The target was a Selenomonadaceae ribosomal protein eL8/eL30/eS12/Gadd45 domain-containing protein.

Target sequence: MNEQKIFNLLGMAQRAGRIASGDFAVTKAVEGKKARLLLVAKDASEETRKRYRQLAAKAKIELFYLGDRELLGHCIGKDFRAVAAVLDAGFANAIAKHCRSDSDTGVD

Starting nanobody, numbered sequentially along the chain: QLQLVESGGGLVQAGGSLRLSCTASGSPFIMGWFRQGPGKEREFVAVIEWDSGDSYYVDSVKGRFTISRDNAKNTLYLQMNSLKSEDTAVYYCAAALFSRNRLNIYWGKGTRVTVSS

All structures, and every gain, loss or lack of change described here, were computed rather than measured.

The first trial introduced E49Y and I105W into the nanobody, and predicted binding was greatly reduced. Glu49 had hydrogen-bonded to target His98, whereas tyrosine lay against target Leu9 and Ala94 without that bond. Trp105 kept the contact with target Arg15 and added Gly11 and Met12, but binder Ala96 no longer met that methionine. The extra aromatic surface apparently did not compensate for these losses.

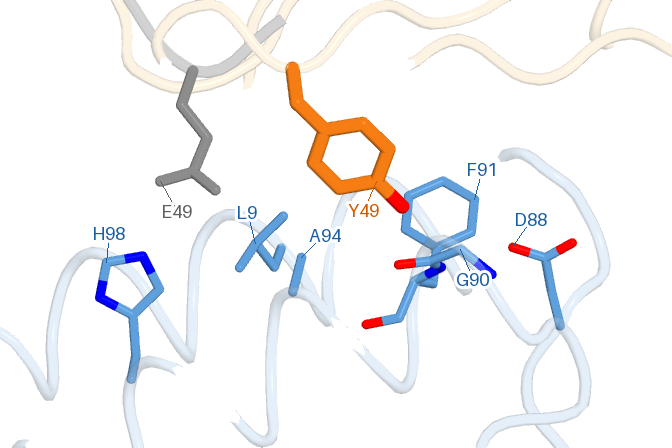
E49Y near target Leu9, Ala94 and His98, with the old side chain gray, the new one orange and target residues blue. In every panel, a dashed line is a polar contact in that particular model; the text goes by what most predictions agree on, which may be fewer bonds.

With I30S and L97T, the predicted effect was strongly negative, and the binder could not be placed reliably. Ile30 had rested on target Asn8, Leu9 and Met12, while Leu97 only grazed Asn8. A small polar serine may have covered this largely hydrophobic patch poorly, although the two mutations were not separated.

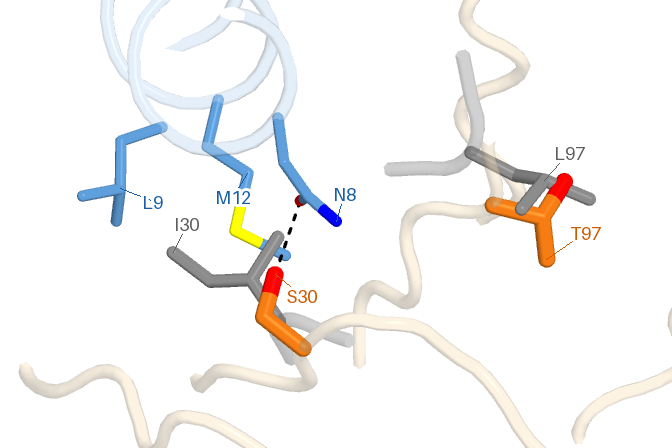
I30S and L97T with target Asn8, Leu9 and Met12.

The next trial combined F29N and I30V and improved predicted binding. Phe29 had lain against target Gln4 and Asn8, whereas Asn29 hydrogen-bonded to Asn8 and touched Lys5. Val30, smaller than isoleucine but still branched and nonpolar, retained target Asn8, Leu9 and Met12. Binder Glu49 also gained a salt bridge to target Lys5. Adding polar pairings while preserving this hydrophobic contact plausibly explained the gain, and the design became the parent for subsequent mutations.

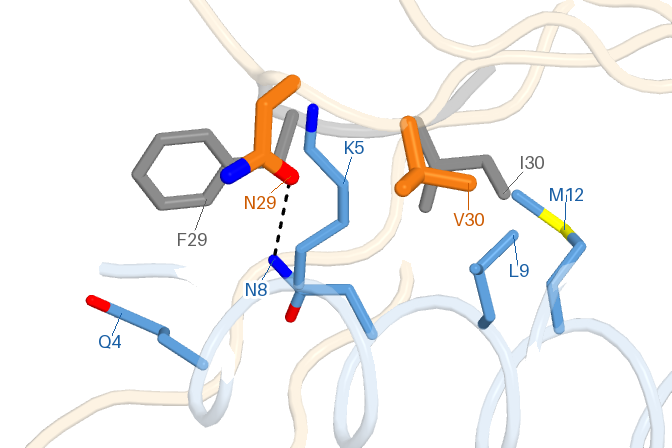
F29N and I30V with target Gln4, Lys5, Asn8, Leu9 and Met12.

The pair F98Y and S99D was computed to be highly unfavorable. Tyr98 kept the backbone hydrogen bond to target Asn8 and the packing against Leu71 and Cys75, but lost the bond to Gln4 and the contacts with Phe7 and His74. Ser99 had been peripheral, and Asp99 found no stable partner. The added hydroxyl may have fitted poorly where the phenylalanine ring had sat between target helices.

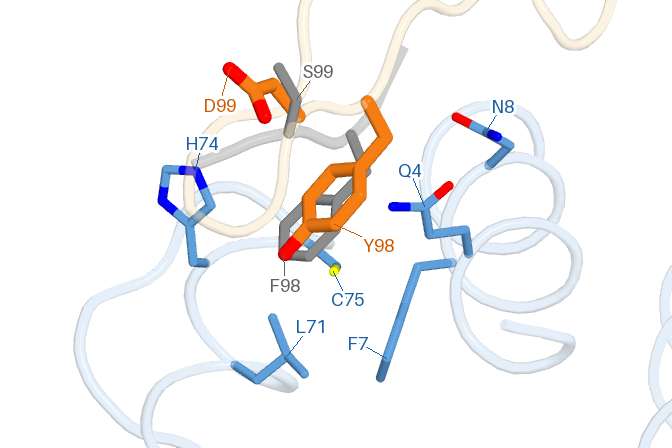
F98Y and S99D with target Gln4, Phe7, Asn8, Leu71, His74 and Cys75.

When M31L and L103T were introduced, the modelled interface improved. Thr103 preserved leucine's contacts with target Gly11 and Cys75 and added a hydrogen bond to the Phe7 backbone, which a leucine side chain cannot form. Binder Arg102 settled against target His74, while binder Phe98 lost its contacts with His74 and Cys75 and traded its bond to Gln4 for packing. Residue 31 only brushed target Met12 in either form, making threonine the likelier, though unproven, contributor. Both mutations were carried forward.

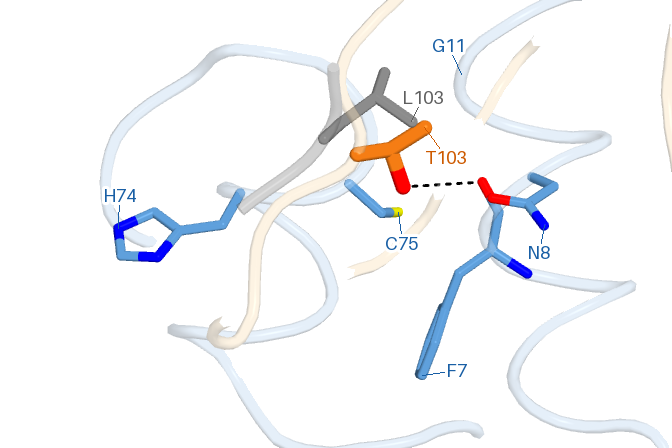
L103T with target Phe7, Gly11 and Cys75.

Predicted binding was reduced by F98L and R102N. Leu98 made backbone hydrogen bonds to target Gln4 and Asn8 and touched Cys75, but lacked the ring's contacts with Phe7 and Leu71. The shorter Asn102 gave up arginine's hydrogen bond and packing with target His74. Binder Asn101 and Thr103 also lost hydrogen bonds, suggesting a wider disturbance of the loop that a new salt bridge from binder Arg100 to target Asp68 did not offset.

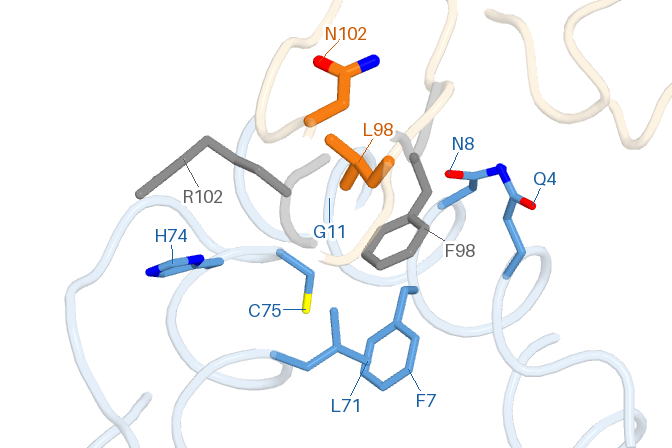
F98L and R102N with target Phe7, Leu71, His74 and Cys75.

In the trial of G32V and V47Y, the modelled interface deteriorated sharply. Val32 pressed against target Met12, which glycine had scarcely reached, but binder Val30 lost its own contact with that methionine. Tyr47 met target Leu9 in place of valine's partner, Phe91. The larger side chains may have crowded a surface that already fitted closely.

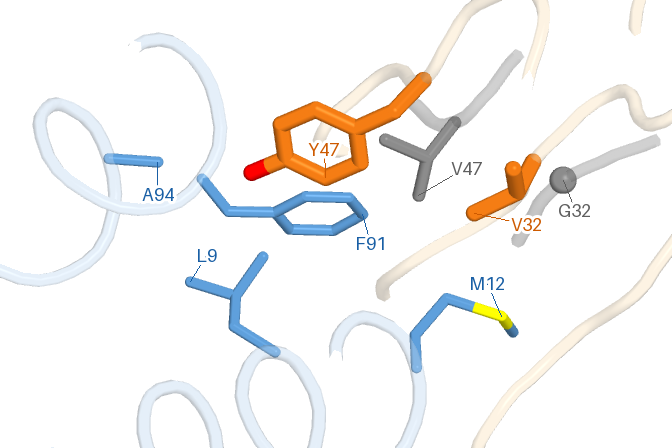
G32V and V47Y with target Leu9, Met12 and Phe91.

Together, Y56L and L97D had a positive predicted effect. Tyr56 had lain over target Gly90 and Ala94, whereas Leu56 joined binder Phe44 and Val47 around target Phe91. Residue 97 remained at the margin of target Asn8. Leucine may have suited the hydrophobic cluster better, and aspartate a position with little target contact, but their contributions were not resolved. This design became the parent.

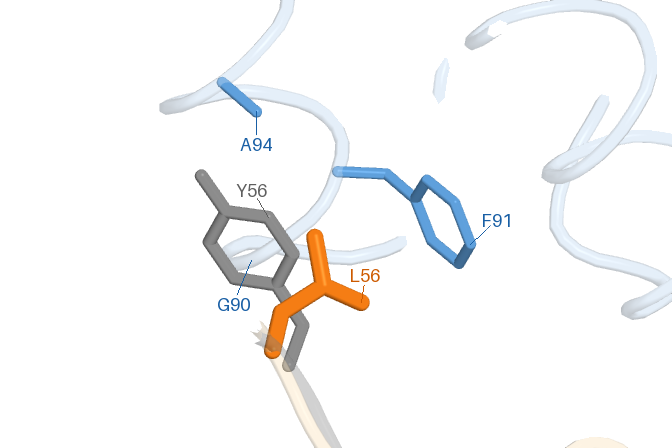
Y56L with target Gly90, Phe91 and Ala94.

After N29H and F98W, predicted binding was essentially unchanged. Trp98 retained phenylalanine's contacts with target Gln4, Phe7, Asn8 and Leu71 and extended to Cys75. His29 lost the hydrogen bond to target Asn8, and the salt bridge between binder Glu49 and target Lys5 disappeared. A larger ring thus seemed tolerable at position 98, although opposing effects could have cancelled. The parent was retained.

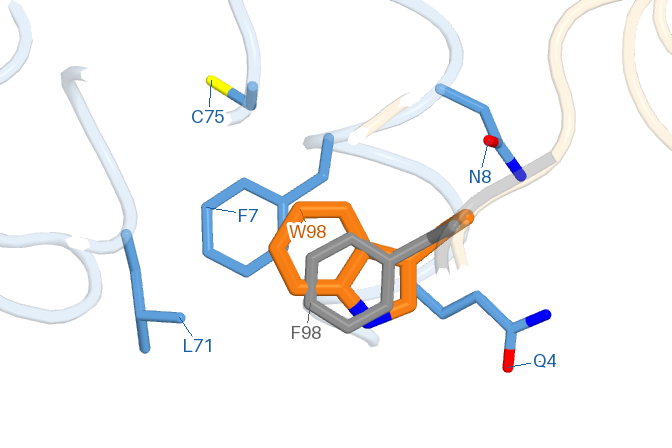
F98W with target Gln4, Phe7, Asn8, Leu71 and Cys75.

The mutations V47A and F98G were computed to be unfavorable. Ala47 no longer reached target Phe91. Gly98 only skimmed target Gln4 and Asn8, losing the backbone hydrogen bond and the packing against Phe7 and Leu71. Removing nonpolar surface from two separate patches probably accounted for the decline.

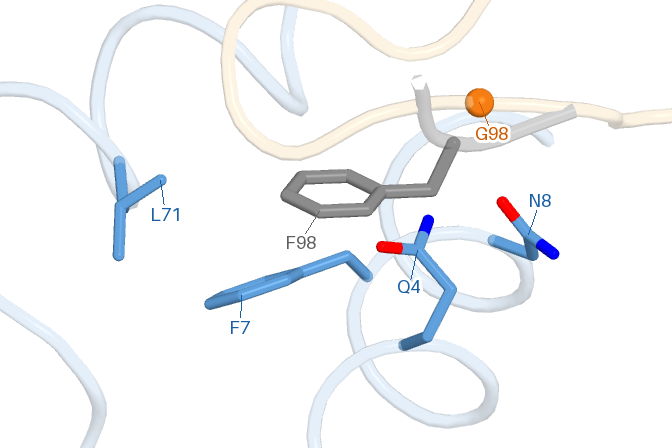
F98G with target Gln4, Phe7, Asn8 and Leu71.

Introducing A94Y and I105L greatly reduced predicted binding and left no dependable model of the complex. In the parent, binder Ala94 sat against target Met12, and Ile105 spanned target Gly11, Met12 and Arg15. There may have been no room for tyrosine beside the methionine, but an effect of leucine's different branching could not be excluded.

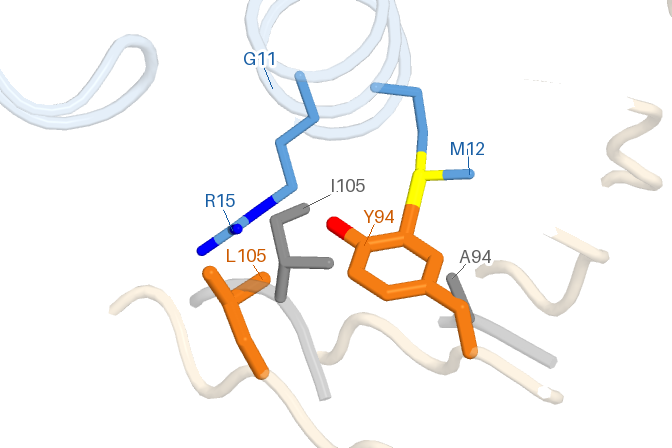
A94Y and I105L with target Gly11, Met12 and Arg15.

For E49W with F98R, the predicted effect was strongly negative. Trp49 still touched target Lys5, Leu9 and His98, but without glutamate's salt bridge and hydrogen bond. Arg98 kept only target Gln4, consistent with a charged group being ill suited to the nonpolar Phe7 and Leu71. Elsewhere, binder Val30 lost target Leu9, and binder Phe34 lost target Arg15.

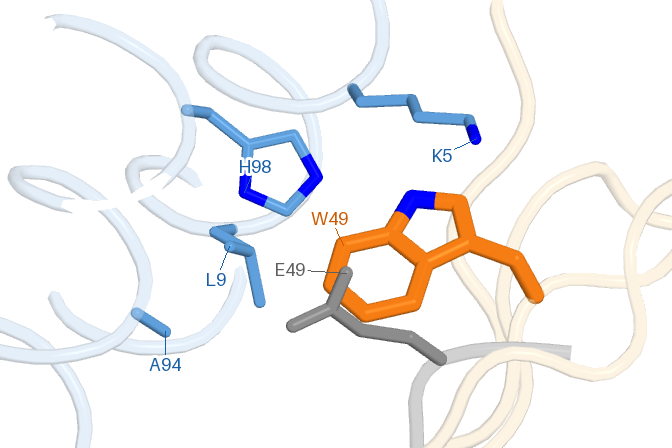
E49W with target Lys5, Leu9 and His98.

The combination of G32T and F98E was computed to be very unfavorable, and its bound arrangement was uncertain. Threonine added bulk where Gly32 had just reached target Met12, and glutamate put a charge in place of the ring that had contacted target Phe7 and Leu71. Either could have been disruptive, but no reliable new contacts were available to distinguish them.

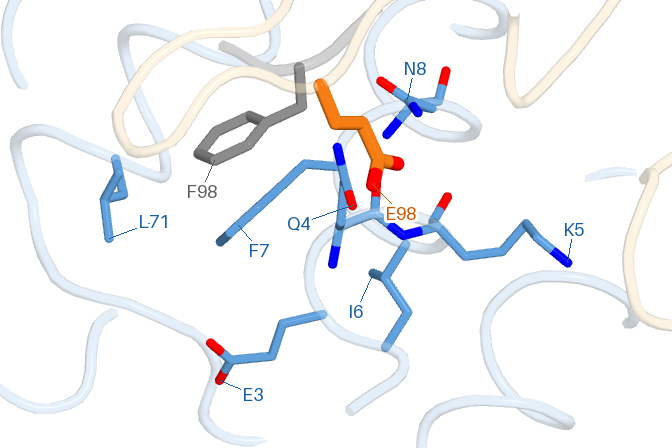
F98E, overlaid on the parent's pose, with target Gln4, Phe7, Asn8 and Leu71.

A trial of N101R and T103V left predicted binding about the same. Arg101 stayed against target Leu71 and formed salt bridges with Asp68 and Glu70, but lost the backbone hydrogen bond to His74. Val103 exchanged threonine's hydrogen bond for broader packing on target Phe7, Asn8 and Gly11 while keeping Cys75. These trades appeared to balance, and neither mutation was kept.

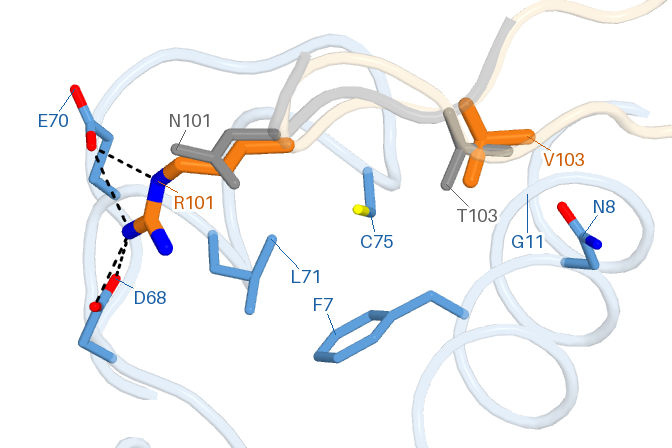
N101R and T103V with target Phe7, Asp68, Glu70, Leu71 and Cys75.

The predicted effect of V30L and A96S was roughly neutral. Leu30 held target Asn8, Leu9 and Met12 but not Lys5. Ser96 kept alanine's packing and added hydrogen bonds to target Asn8, while binder Asn29 lost its bond to that residue. Bonding around Asn8 seemed to have been redistributed with little net benefit, and the parent stayed in place.

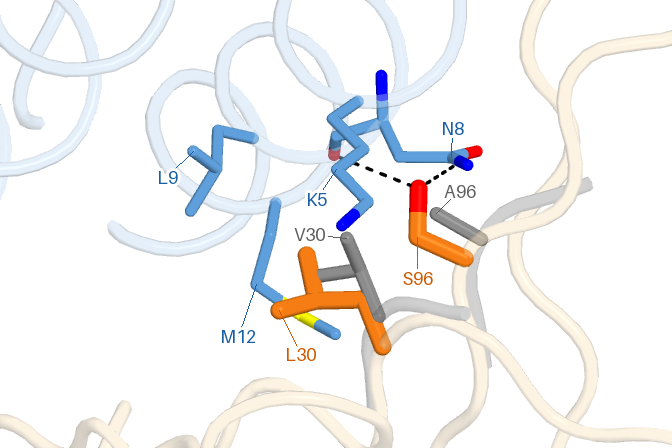
V30L and A96S with target Lys5, Asn8, Leu9 and Met12.

With E49V and L56G, the modelled interface deteriorated markedly. Val49 remained against target Leu9 and His98 but could not reproduce the salt bridge to Lys5 or the hydrogen bond to His98. Gly56 lost leucine's contact with target Phe91 and only grazed Gly90. Both the missing charge and the thinner hydrophobic cluster may have contributed.

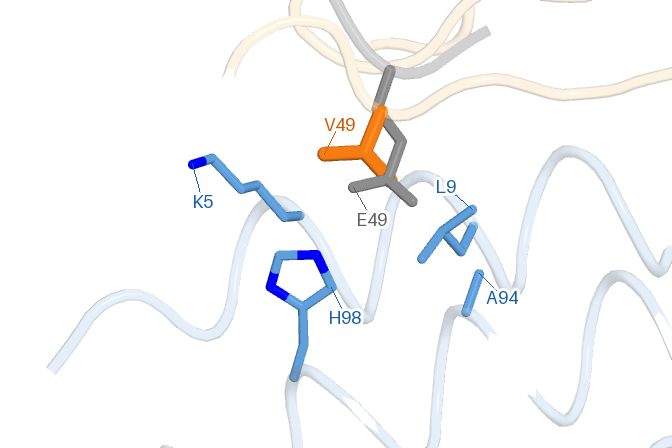
E49V with target Lys5, Leu9 and His98.

The best design overall carried F29N, I30V, M31L, Y56L, L97D and L103T. Its interface was modelled with confidence, and predicted binding was greatly improved over the starting nanobody.

Final sequence: QLQLVESGGGLVQAGGSLRLSCTASGSPNVLGWFRQGPGKEREFVAVIEWDSGDSLYVDSVKGRFTISRDNAKNTLYLQMNSLKSEDTAVYYCAAADFSRNRTNIYWGKGTRVTVSS

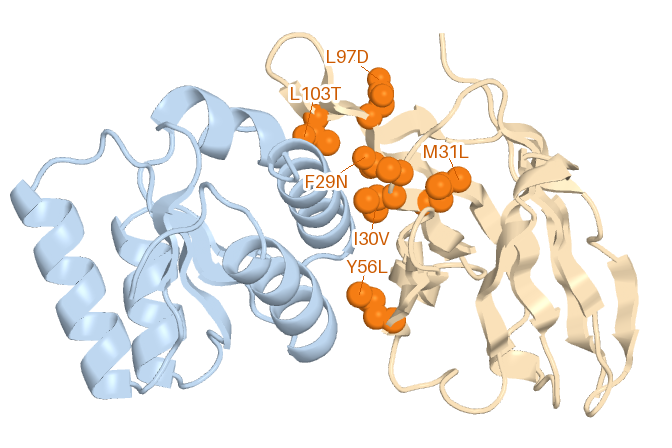
The final complex, with the target pale blue, the binder pale orange and side chains that differ from the start as orange spheres.

Overall, the predictions favored a closely fitted nonpolar surface against the target's helices. Binder Val30, Phe34, Ala94, Ala96 and Ile105 surrounded target Met12, binder Trp107 lay against target Arg15, and binder Phe44, Val47 and Leu56 covered target Phe91. Binder position 30 suited an aliphatic side chain, and position 98 an aromatic ring reaching both target Phe7 and Leu71, as phenylalanine and tryptophan did.

Around this surface, the favored design paired binder Glu49 with target Lys5 and His98, binder Asp54 with target Lys97, and binder Arg102 with target His74. Binder Asn29, Asn101 and Thr103 supplied further hydrogen bonds, which appeared exchangeable for other contacts. The predictions disfavored designs that removed the carboxylate at binder position 49, enlarged 32 or 94, replaced Val47 with alanine or tyrosine, stripped the side chain from 56, or put a charged residue, glycine, leucine or tyrosine at 98. Because mutations were made in pairs, each of these preferences remained an inference.